The target surface covered by this binder is mostly helical, with loops along its edges. It mixes nonpolar and aromatic side chains with several lysines. The target is a YjcQ family protein from Faecalibaculum rodentium, and the chain shown may be only one domain of it. The binder is a 65-residue, three-helix miniprotein. Every structure and outcome described here was computed by a structure prediction model; none has been tested in the laboratory.

Target sequence: MYRKRKGSKSMAKDDYFVLVYKVLSYLYACLKKGKDVTPEMLDRHGPIFQGVPEKYYVYIFRNLIDGKYIKGPFIAEYEDKTEVWKVDESTITPEGISYLMDNSTIEKVKQFLKDIKDVVPGI

Starting binder sequence: QKTIAQKIIEMAESYPDSPIGIYFVIILIAQYLKNNPDKLSKKEKKALKKELKKLKKKLKKLEKQ

Computed backbone of the complex, before any changes:
């Protein structure tokens, strides 16, 4: 059976994609301009991740690292918590760039941009 | 001393040479406006909305190519 989950663009999937897209596109822009990552931009409380629970923040970085889309940061495991270290040392990889350039990725971001118009007043 | 809104506006002015950069800054501005209604001054909101409109026009132009 290949029935997709109800709402093939579920809230969890859309949130995940948007977070991944923002991280990778920011890092790609830094790379192209030869600029260092601004620590505030990738901080859990910064503009990219604002409002994201700590476990989800860790989950995003774990997947980016494990998928080889970024290098630099690593996951630090403790008895009572898990953290992401060296976030400001993040660098996008060729795999991450290939993800950004994929037609399926571009189509997803175009759809998200259409949906944004409904939630930002006066735009 | 630059606010987060000012930093975002500066990125909007320097980054968008391609659709990917434009998409990033559009998403960033739209979500920042949505998530910070009480933290942004009227001036900051107006500036961010102005940049968002400029980026949408630029994206339309690139899509026609």

In the starting model, binder helix 2 supplied most of the contacts. Its Ile20, Tyr23, Phe24, Ile27, Leu28 and Gln31 met target residues including Tyr21, Lys22, Ser25, Ile48 and Phe112. Helix 1 lay near the target's Glu40, Met41 and Pro47, and helix 3 reached Ile123. This design was the first baseline. Each step below was compared with the baseline of the moment, which changed only when a variant was predicted to be better.

### Step 1: Leu28Tyr + Asn35Gly

The Leu28Tyr + Asn35Gly variant showed greatly reduced predicted binding to the target, and the baseline stayed. Leu28, on helix 2, had rested against the target's Pro47 and Ile48, while Asn35, near the end of that helix, only grazed Gln50. With both substitutions the model found no dependable placement. The larger, more polar tyrosine may have suited the nonpolar Pro47 and Ile48 poorly, but the pair was not separated.

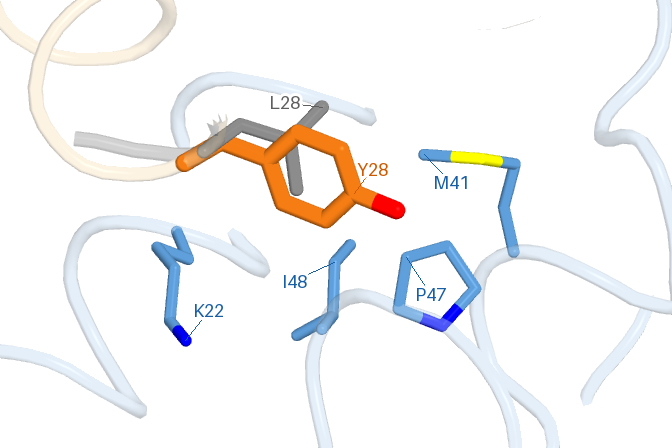
Close-up of Leu28Tyr near the target's Pro47 and Ile48, with the old side chain in gray, the new one in orange and target residues in blue; the variant is laid onto the earlier design's pose. Each close-up shows one of several predicted models, with close polar atoms joined by dashes; the text follows the consensus of the predictions, so the two can differ.

### Step 2: Ser14Lys + Ile20Phe

Applied to this binder, Ser14Lys + Ile20Phe was predicted to be strongly detrimental to binding the target, so the baseline was kept. Ser14, on helix 1, had made a hydrogen bond to the target's Lys33 through its backbone. Ile20, on helix 2, had sat against Ser25, Tyr28, Leu100 and Met101. No reliable pose remained to show the new contacts. Lys14 would have brought positive charge towards Lys33, a plausible cost, though the bulkier Phe20 could equally have been responsible.

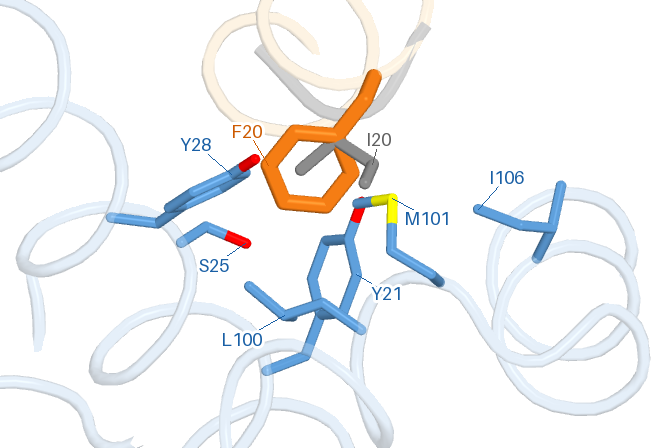
Close-up of Ile20Phe, with target residues including Ser25, Tyr28, Leu100 and Met101.

### Step 3: Ile27Met + Asn36Ile

The model indicated that Ile27Met + Asn36Ile weakened the interface with the target, and the baseline was unchanged. On helix 2, Met27 kept the contacts of Ile27 with the target's Tyr21, Lys22 and Phe112 and added Val18 and Val109. In the following loop, Asn36 had hydrogen-bonded to Gln50, whereas Ile36 only lay against it. Losing a polar partner for Gln50 may have outweighed the added contacts, but the two effects were not isolated.

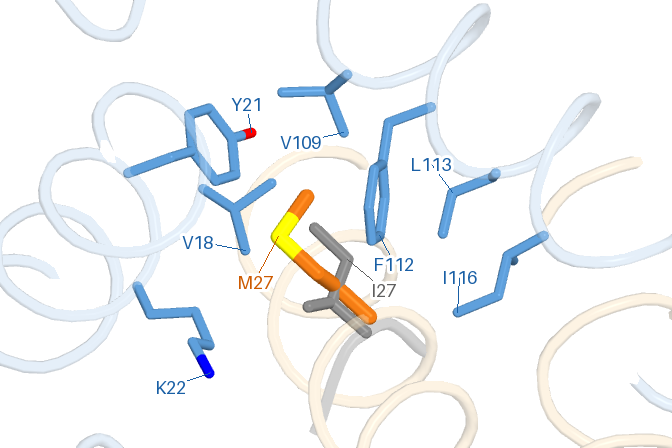
Close-up of Ile27Met, with target residues including Val18, Tyr21, Lys22, Val109 and Phe112.

### Step 4: Phe24Lys + Tyr32Lys

The Phe24Lys + Tyr32Lys variant showed greatly reduced predicted binding to the target; the baseline stood. Phe24, on helix 2, had filled a site formed by the target's Lys22, Ser25, Tyr26 and Ile48. Tyr32, further along the helix, made only slight contact with Gln50. The variant had no trustworthy pose. Placing a positive charge beside Lys22 in exchange for an aromatic ring was probably unfavorable, although Tyr32Lys may have contributed.

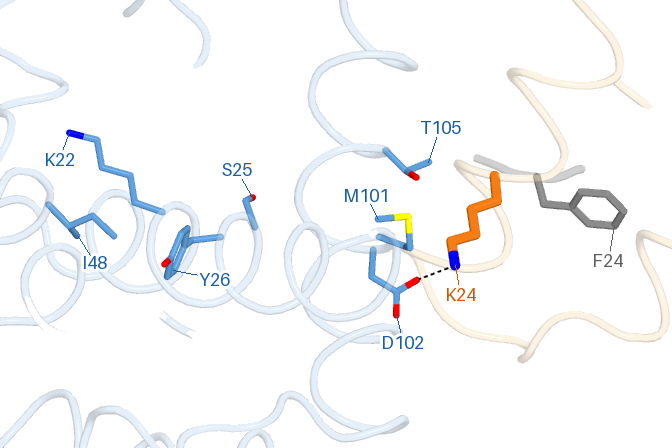
Close-up of Phe24Lys, with target residues including Lys22, Ser25, Tyr26 and Ile48.

### Step 5: Gln31Asn

Applied to this binder, Gln31Asn was predicted to be strongly detrimental to binding the target, and it was not carried forward. Gln31, on helix 2, had hydrogen-bonded to the target's Lys22 and lain against Phe112. Asparagine keeps the amide but is shorter, so it may not have reached both partners. The model's placement was too uncertain to confirm this.

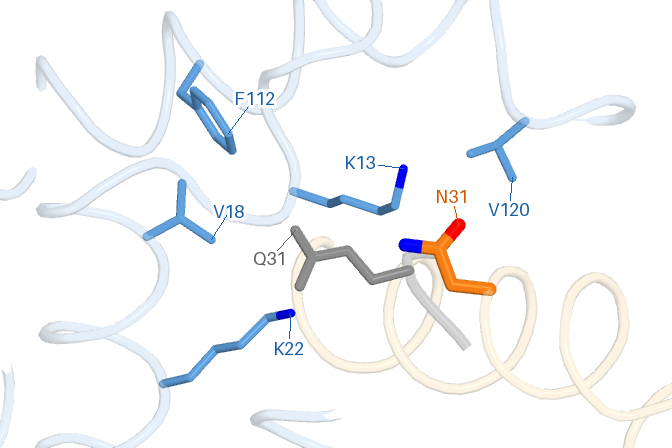
Close-up of Gln31Asn, with target residues including Lys22 and Phe112.

### Step 6: Phe24Ile

The model indicated that Phe24Ile severely weakened the interface with the target, leaving the baseline in place. This substitution, made alone, replaced the ring beside the target's Lys22, Ser25, Tyr26 and Ile48 with a smaller, branched side chain. Isoleucine is still nonpolar, so the loss suggests that greasiness alone did not meet the needs of this site. No settled pose was available to show what replaced the old contacts.

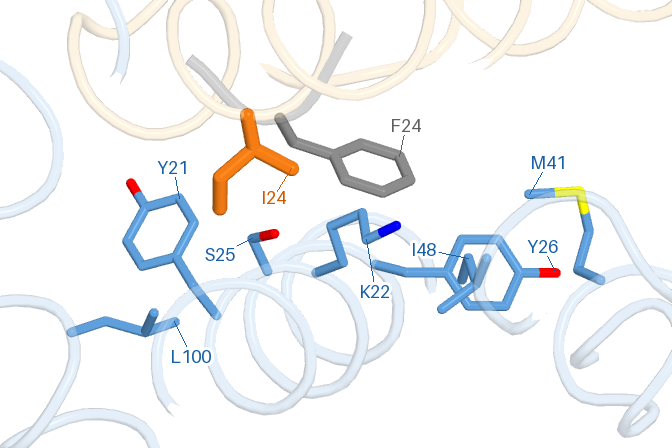
Close-up of Phe24Ile, laid onto the earlier design's pose, with target residues including Lys22, Ser25, Tyr26 and Ile48.

### Step 7: Phe24Tyr + Asn35His

The Phe24Tyr + Asn35His variant showed greatly reduced predicted binding to the target, and the baseline remained. Tyr24 retained an aromatic ring but added a polar hydroxyl, which may have fitted poorly among the contacts Phe24 had made. Asn35 had made only marginal contact with the target's Gln50. The model gave no firm placement, and His35 could have shared in the loss.

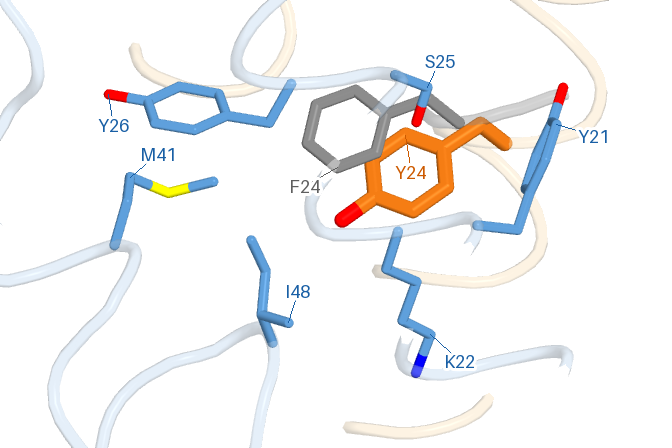
Close-up of Phe24Tyr, with target residues including Lys22, Ser25, Tyr26 and Ile48.

### Step 8: Phe24Ala

Applied to this binder, Phe24Ala was predicted to be strongly detrimental to binding the target, so the baseline was retained. Ala24 touched the target's Tyr21 but lost Lys22, Ser25, Tyr26 and Ile48. Elsewhere, Tyr15 gained Ser25, Pro16 gained Ala29, and the backbone of Ile20 hydrogen-bonded to Tyr21, while the salt bridge from Asp17 to Lys33 disappeared. The small alanine probably left much of the site unfilled, and the new contacts did not compensate.

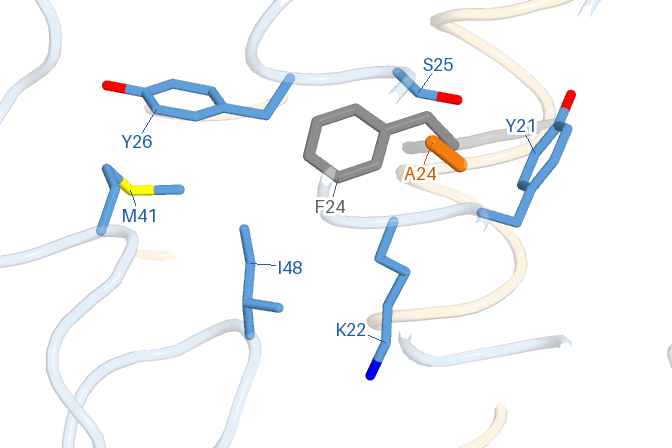
Close-up of Phe24Ala, with target residues including Tyr21, Lys22, Ser25, Tyr26 and Ile48.

### Step 9: Ala30Gly + Gln31Leu

The model indicated that Ala30Gly + Gln31Leu weakened the interface with the target, and neither substitution was kept. On helix 2, Ala30 had met the target's Ile116, but Gly30 made only faint contact with Val120 and Ile123. Leu31 lay against Lys13, giving up the hydrogen bond to Lys22 and the contact with Phe112. Leucine cannot replace that hydrogen bond, a likely part of the cost. Helix 3 gained contacts near Ile123, yet Met11 lost Met41 and Ile26 lost Leu113.

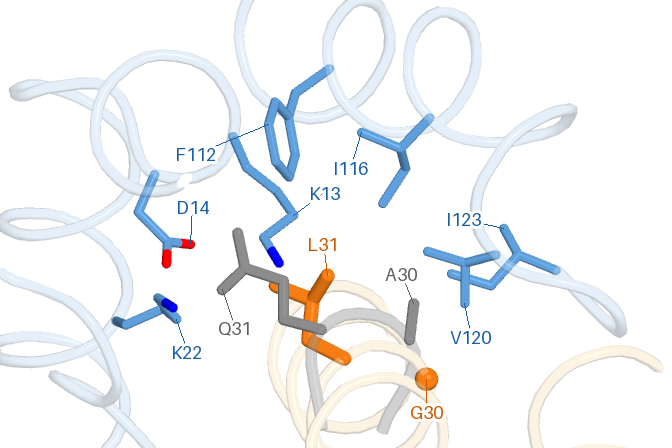
Close-up of Gln31Leu and Ala30Gly, with target residues including Lys13, Lys22, Phe112 and Ile116.

### Step 10: Phe24Met

The Phe24Met variant showed greatly reduced predicted binding to the target; the baseline stayed. Methionine is long, flexible and nonpolar but has no aromatic ring. That difference may explain why it could not stand in for Phe24 beside the target's Lys22, Ser25, Tyr26 and Ile48. The new contacts could not be read, because the pose was unreliable.

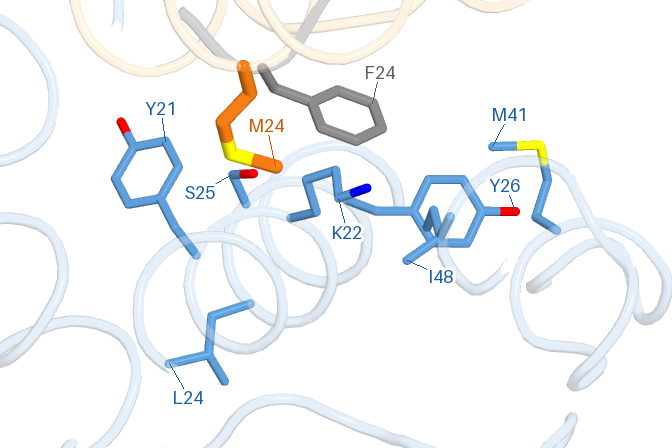
Close-up of Phe24Met, laid onto the earlier design's pose, with target residues including Lys22, Tyr26, Met41 and Ile48.

### Step 11: Lys7Gln + Ser18Asp

Applied to this binder, Lys7Gln + Ser18Asp was predicted to be beneficial for binding the target, and the pair became the new baseline. On helix 1, Lys7 had formed a salt bridge with the target's Glu40, while Gln7 lay against Pro47 instead. In the loop before helix 2, Ser18 had hydrogen-bonded to Lys32, and Asp18 formed a salt bridge with it. Opposite charge at Lys32 may have helped, though the two substitutions were not separated. Phe24 also gained Met41, and the Lys56 side chain hydrogen-bonded to the backbone of Ile123.

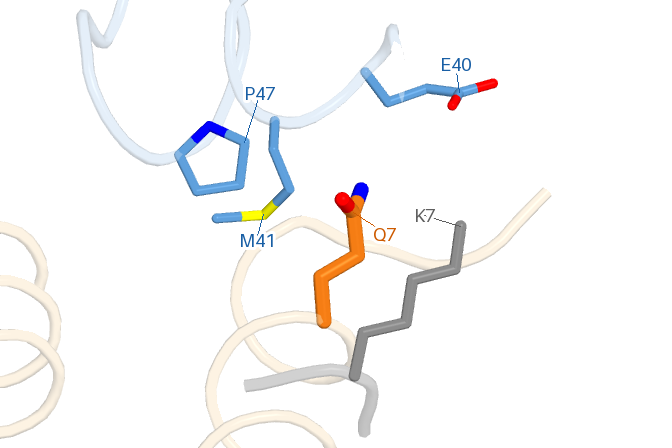
Close-up of Lys7Gln, with the target's Glu40, Met41 and Pro47.

### Step 12: Ile20Asp

The model indicated that Ile20Asp severely weakened the interface with the target, so the step 11 design remained the baseline. Ile20 had met the target's Ser25, Tyr28, Leu100 and Met101, but Asp20 kept only a trace of contact with Met101. A charged side chain was probably a poor match for this largely nonpolar site. Gln7 also lost Pro47, and Lys34 lost Val120.

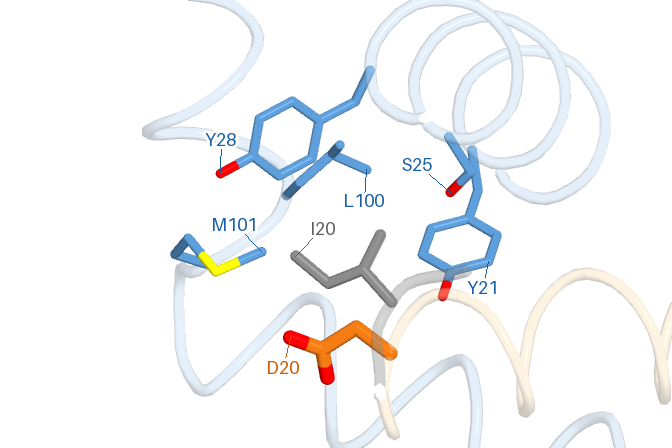
Close-up of Ile20Asp, with target residues including Ser25, Tyr28, Leu100 and Met101.

### Step 13: Lys34Ile

The Lys34Ile variant showed essentially unchanged predicted binding to the target and was not adopted. Lys34, near the end of helix 2, had lain along the target's Ile116, Val119 and Val120. Ile34 kept both valines but lost Ile116. Nonpolar contact with the valines may have offset the losses, which included Phe24 with Met41 and a hydrogen bond from the Lys49 side chain to the backbone of Pro121.

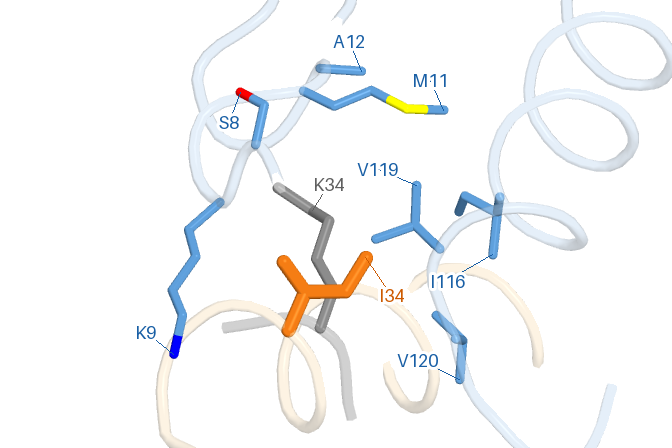
Close-up of Lys34Ile, with target residues including Ile116, Val119 and Val120.

### Step 14: Asp18Glu + Tyr23Arg

Applied to this binder, Asp18Glu + Tyr23Arg was predicted to be strongly detrimental to binding the target, and the baseline held. Asp18 had paired with the target's Lys32, and Tyr23, on helix 2, had met Tyr21, Val109, Lys110 and Leu113. No dependable pose emerged. Glu18 preserved the negative charge, whereas Arg23 put a positive one near Lys110, so the latter is the likelier problem, though this remains unproven.

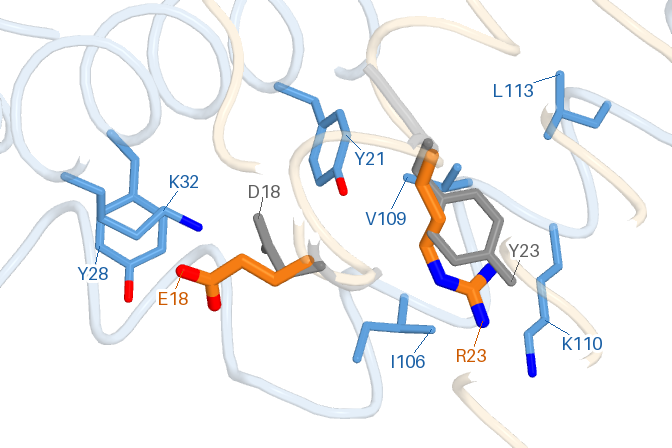
Close-up of Tyr23Arg and Asp18Glu, laid onto the earlier design's pose, with target residues including Tyr21, Lys32, Val109 and Lys110.

### Step 15: Tyr15Asp

The model indicated that Tyr15Asp strengthened the interface with the target, and this variant became the baseline. In the loop after helix 1, Tyr15 had rested against the target's Lys33; Asp15 only skimmed it. Ile4, on helix 1, gained contact with Gly46. Negative charge in the neighborhood of Lys33 may have helped, but the contacts alone do not clearly explain the gain.

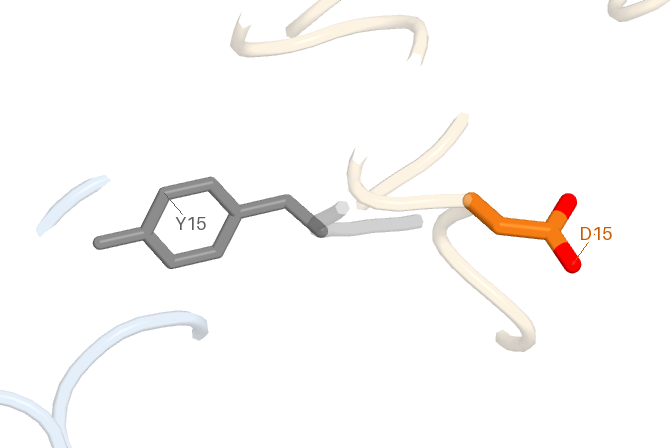
Close-up of Tyr15Asp, with the old binder laid onto the new pose; no target residue is close enough to be drawn.

### Step 16: Tyr23Trp + Glu63Trp

The Tyr23Trp + Glu63Trp variant showed greatly reduced predicted binding to the target, and the baseline was kept. Trp23 retained the target's Tyr21, Val109 and Lys110 but lost Leu113. On helix 3, Glu63 had only skimmed Lys110, and Trp63 had no lasting contact. Ser14 lost its backbone hydrogen bond to Lys33, and Ile27 exchanged Val109 and Leu113 for Phe112. The larger Trp23 may have disturbed the fit, but the contributions were not separated.

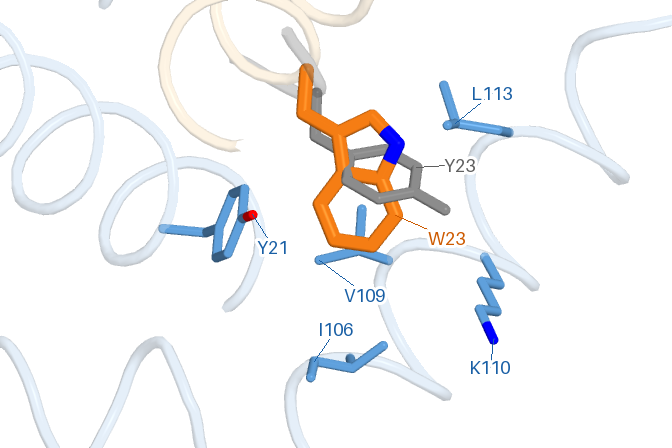
Close-up of Tyr23Trp, with target residues including Tyr21, Val109, Lys110 and Leu113.

### Step 17: Pro16Ile + Phe24Trp

Applied to this binder, Pro16Ile + Phe24Trp was predicted to be strongly detrimental to binding the target, so the step 15 design remained the baseline. Trp24 kept the target's Ser25, Tyr26, Met41 and Ile48, exchanging Lys22 for Tyr21. In the loop, Pro16 had made slight contact with Lys33, and Ile16 made none that lasted. Ser14 again lost its backbone hydrogen bond to Lys33. Tryptophan's extra bulk may have been hard to accommodate, though Pro16Ile could also have contributed.

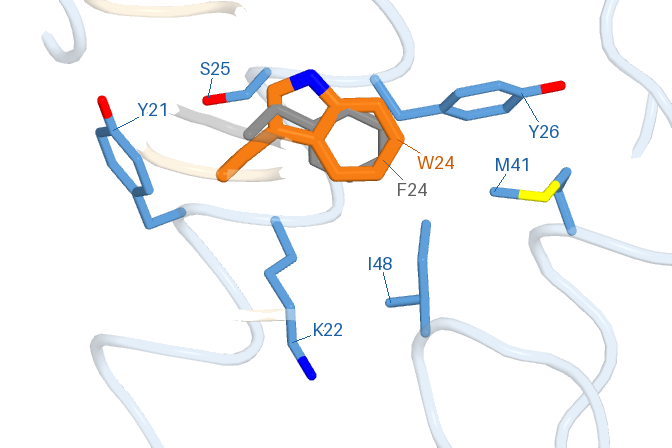
Close-up of Phe24Trp, with target residues including Tyr21, Lys22, Tyr26, Met41 and Ile48.

### The best design and what the target favors

The best design was the one from step 15, carrying Lys7Gln, Ser18Asp and Tyr15Asp. It was predicted to bind far better than the start, with a confidently modelled interface.

Final binder sequence: QKTIAQQIIEMAESDPDDPIGIYFVIILIAQYLKNNPDKLSKKEKKALKKELKKLKKKLKKLEKQ

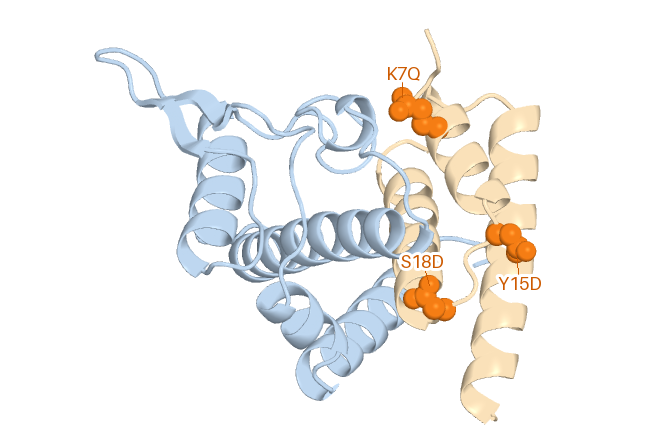
The whole final complex, with the target in pale blue, the binder in pale orange and the side chains that differ from the start as orange spheres.

The predictions favor a binder whose helix 2 carries the core of the interface. Position 24 was the most demanding: phenylalanine was preferred to isoleucine, alanine and methionine in single substitutions, while lysine, tyrosine and tryptophan failed only in combinations. A ring of phenylalanine's size, without added polarity, fits all these results.

Position 20 favored a nonpolar side chain such as isoleucine over aspartate; phenylalanine there remains unresolved. Position 31 favored glutamine, which reached both Lys22 and Phe112, over the shorter asparagine. Leucine at 31 also did worse, but alongside Ala30Gly. Tyrosine at 23 and leucine at 28 look worth keeping, although their replacements were tested only in pairs. Position 34 tolerated either lysine or isoleucine.

Around the target's Lys32 and Lys33, the predictions favor acidic loop residues. Aspartate at 15 helped on its own, while aspartate at 18 helped together with Lys7Gln. The choices to avoid are a charge at position 20, a small or ringless side chain at 24 and, more tentatively, added positive charge near the target's lysines.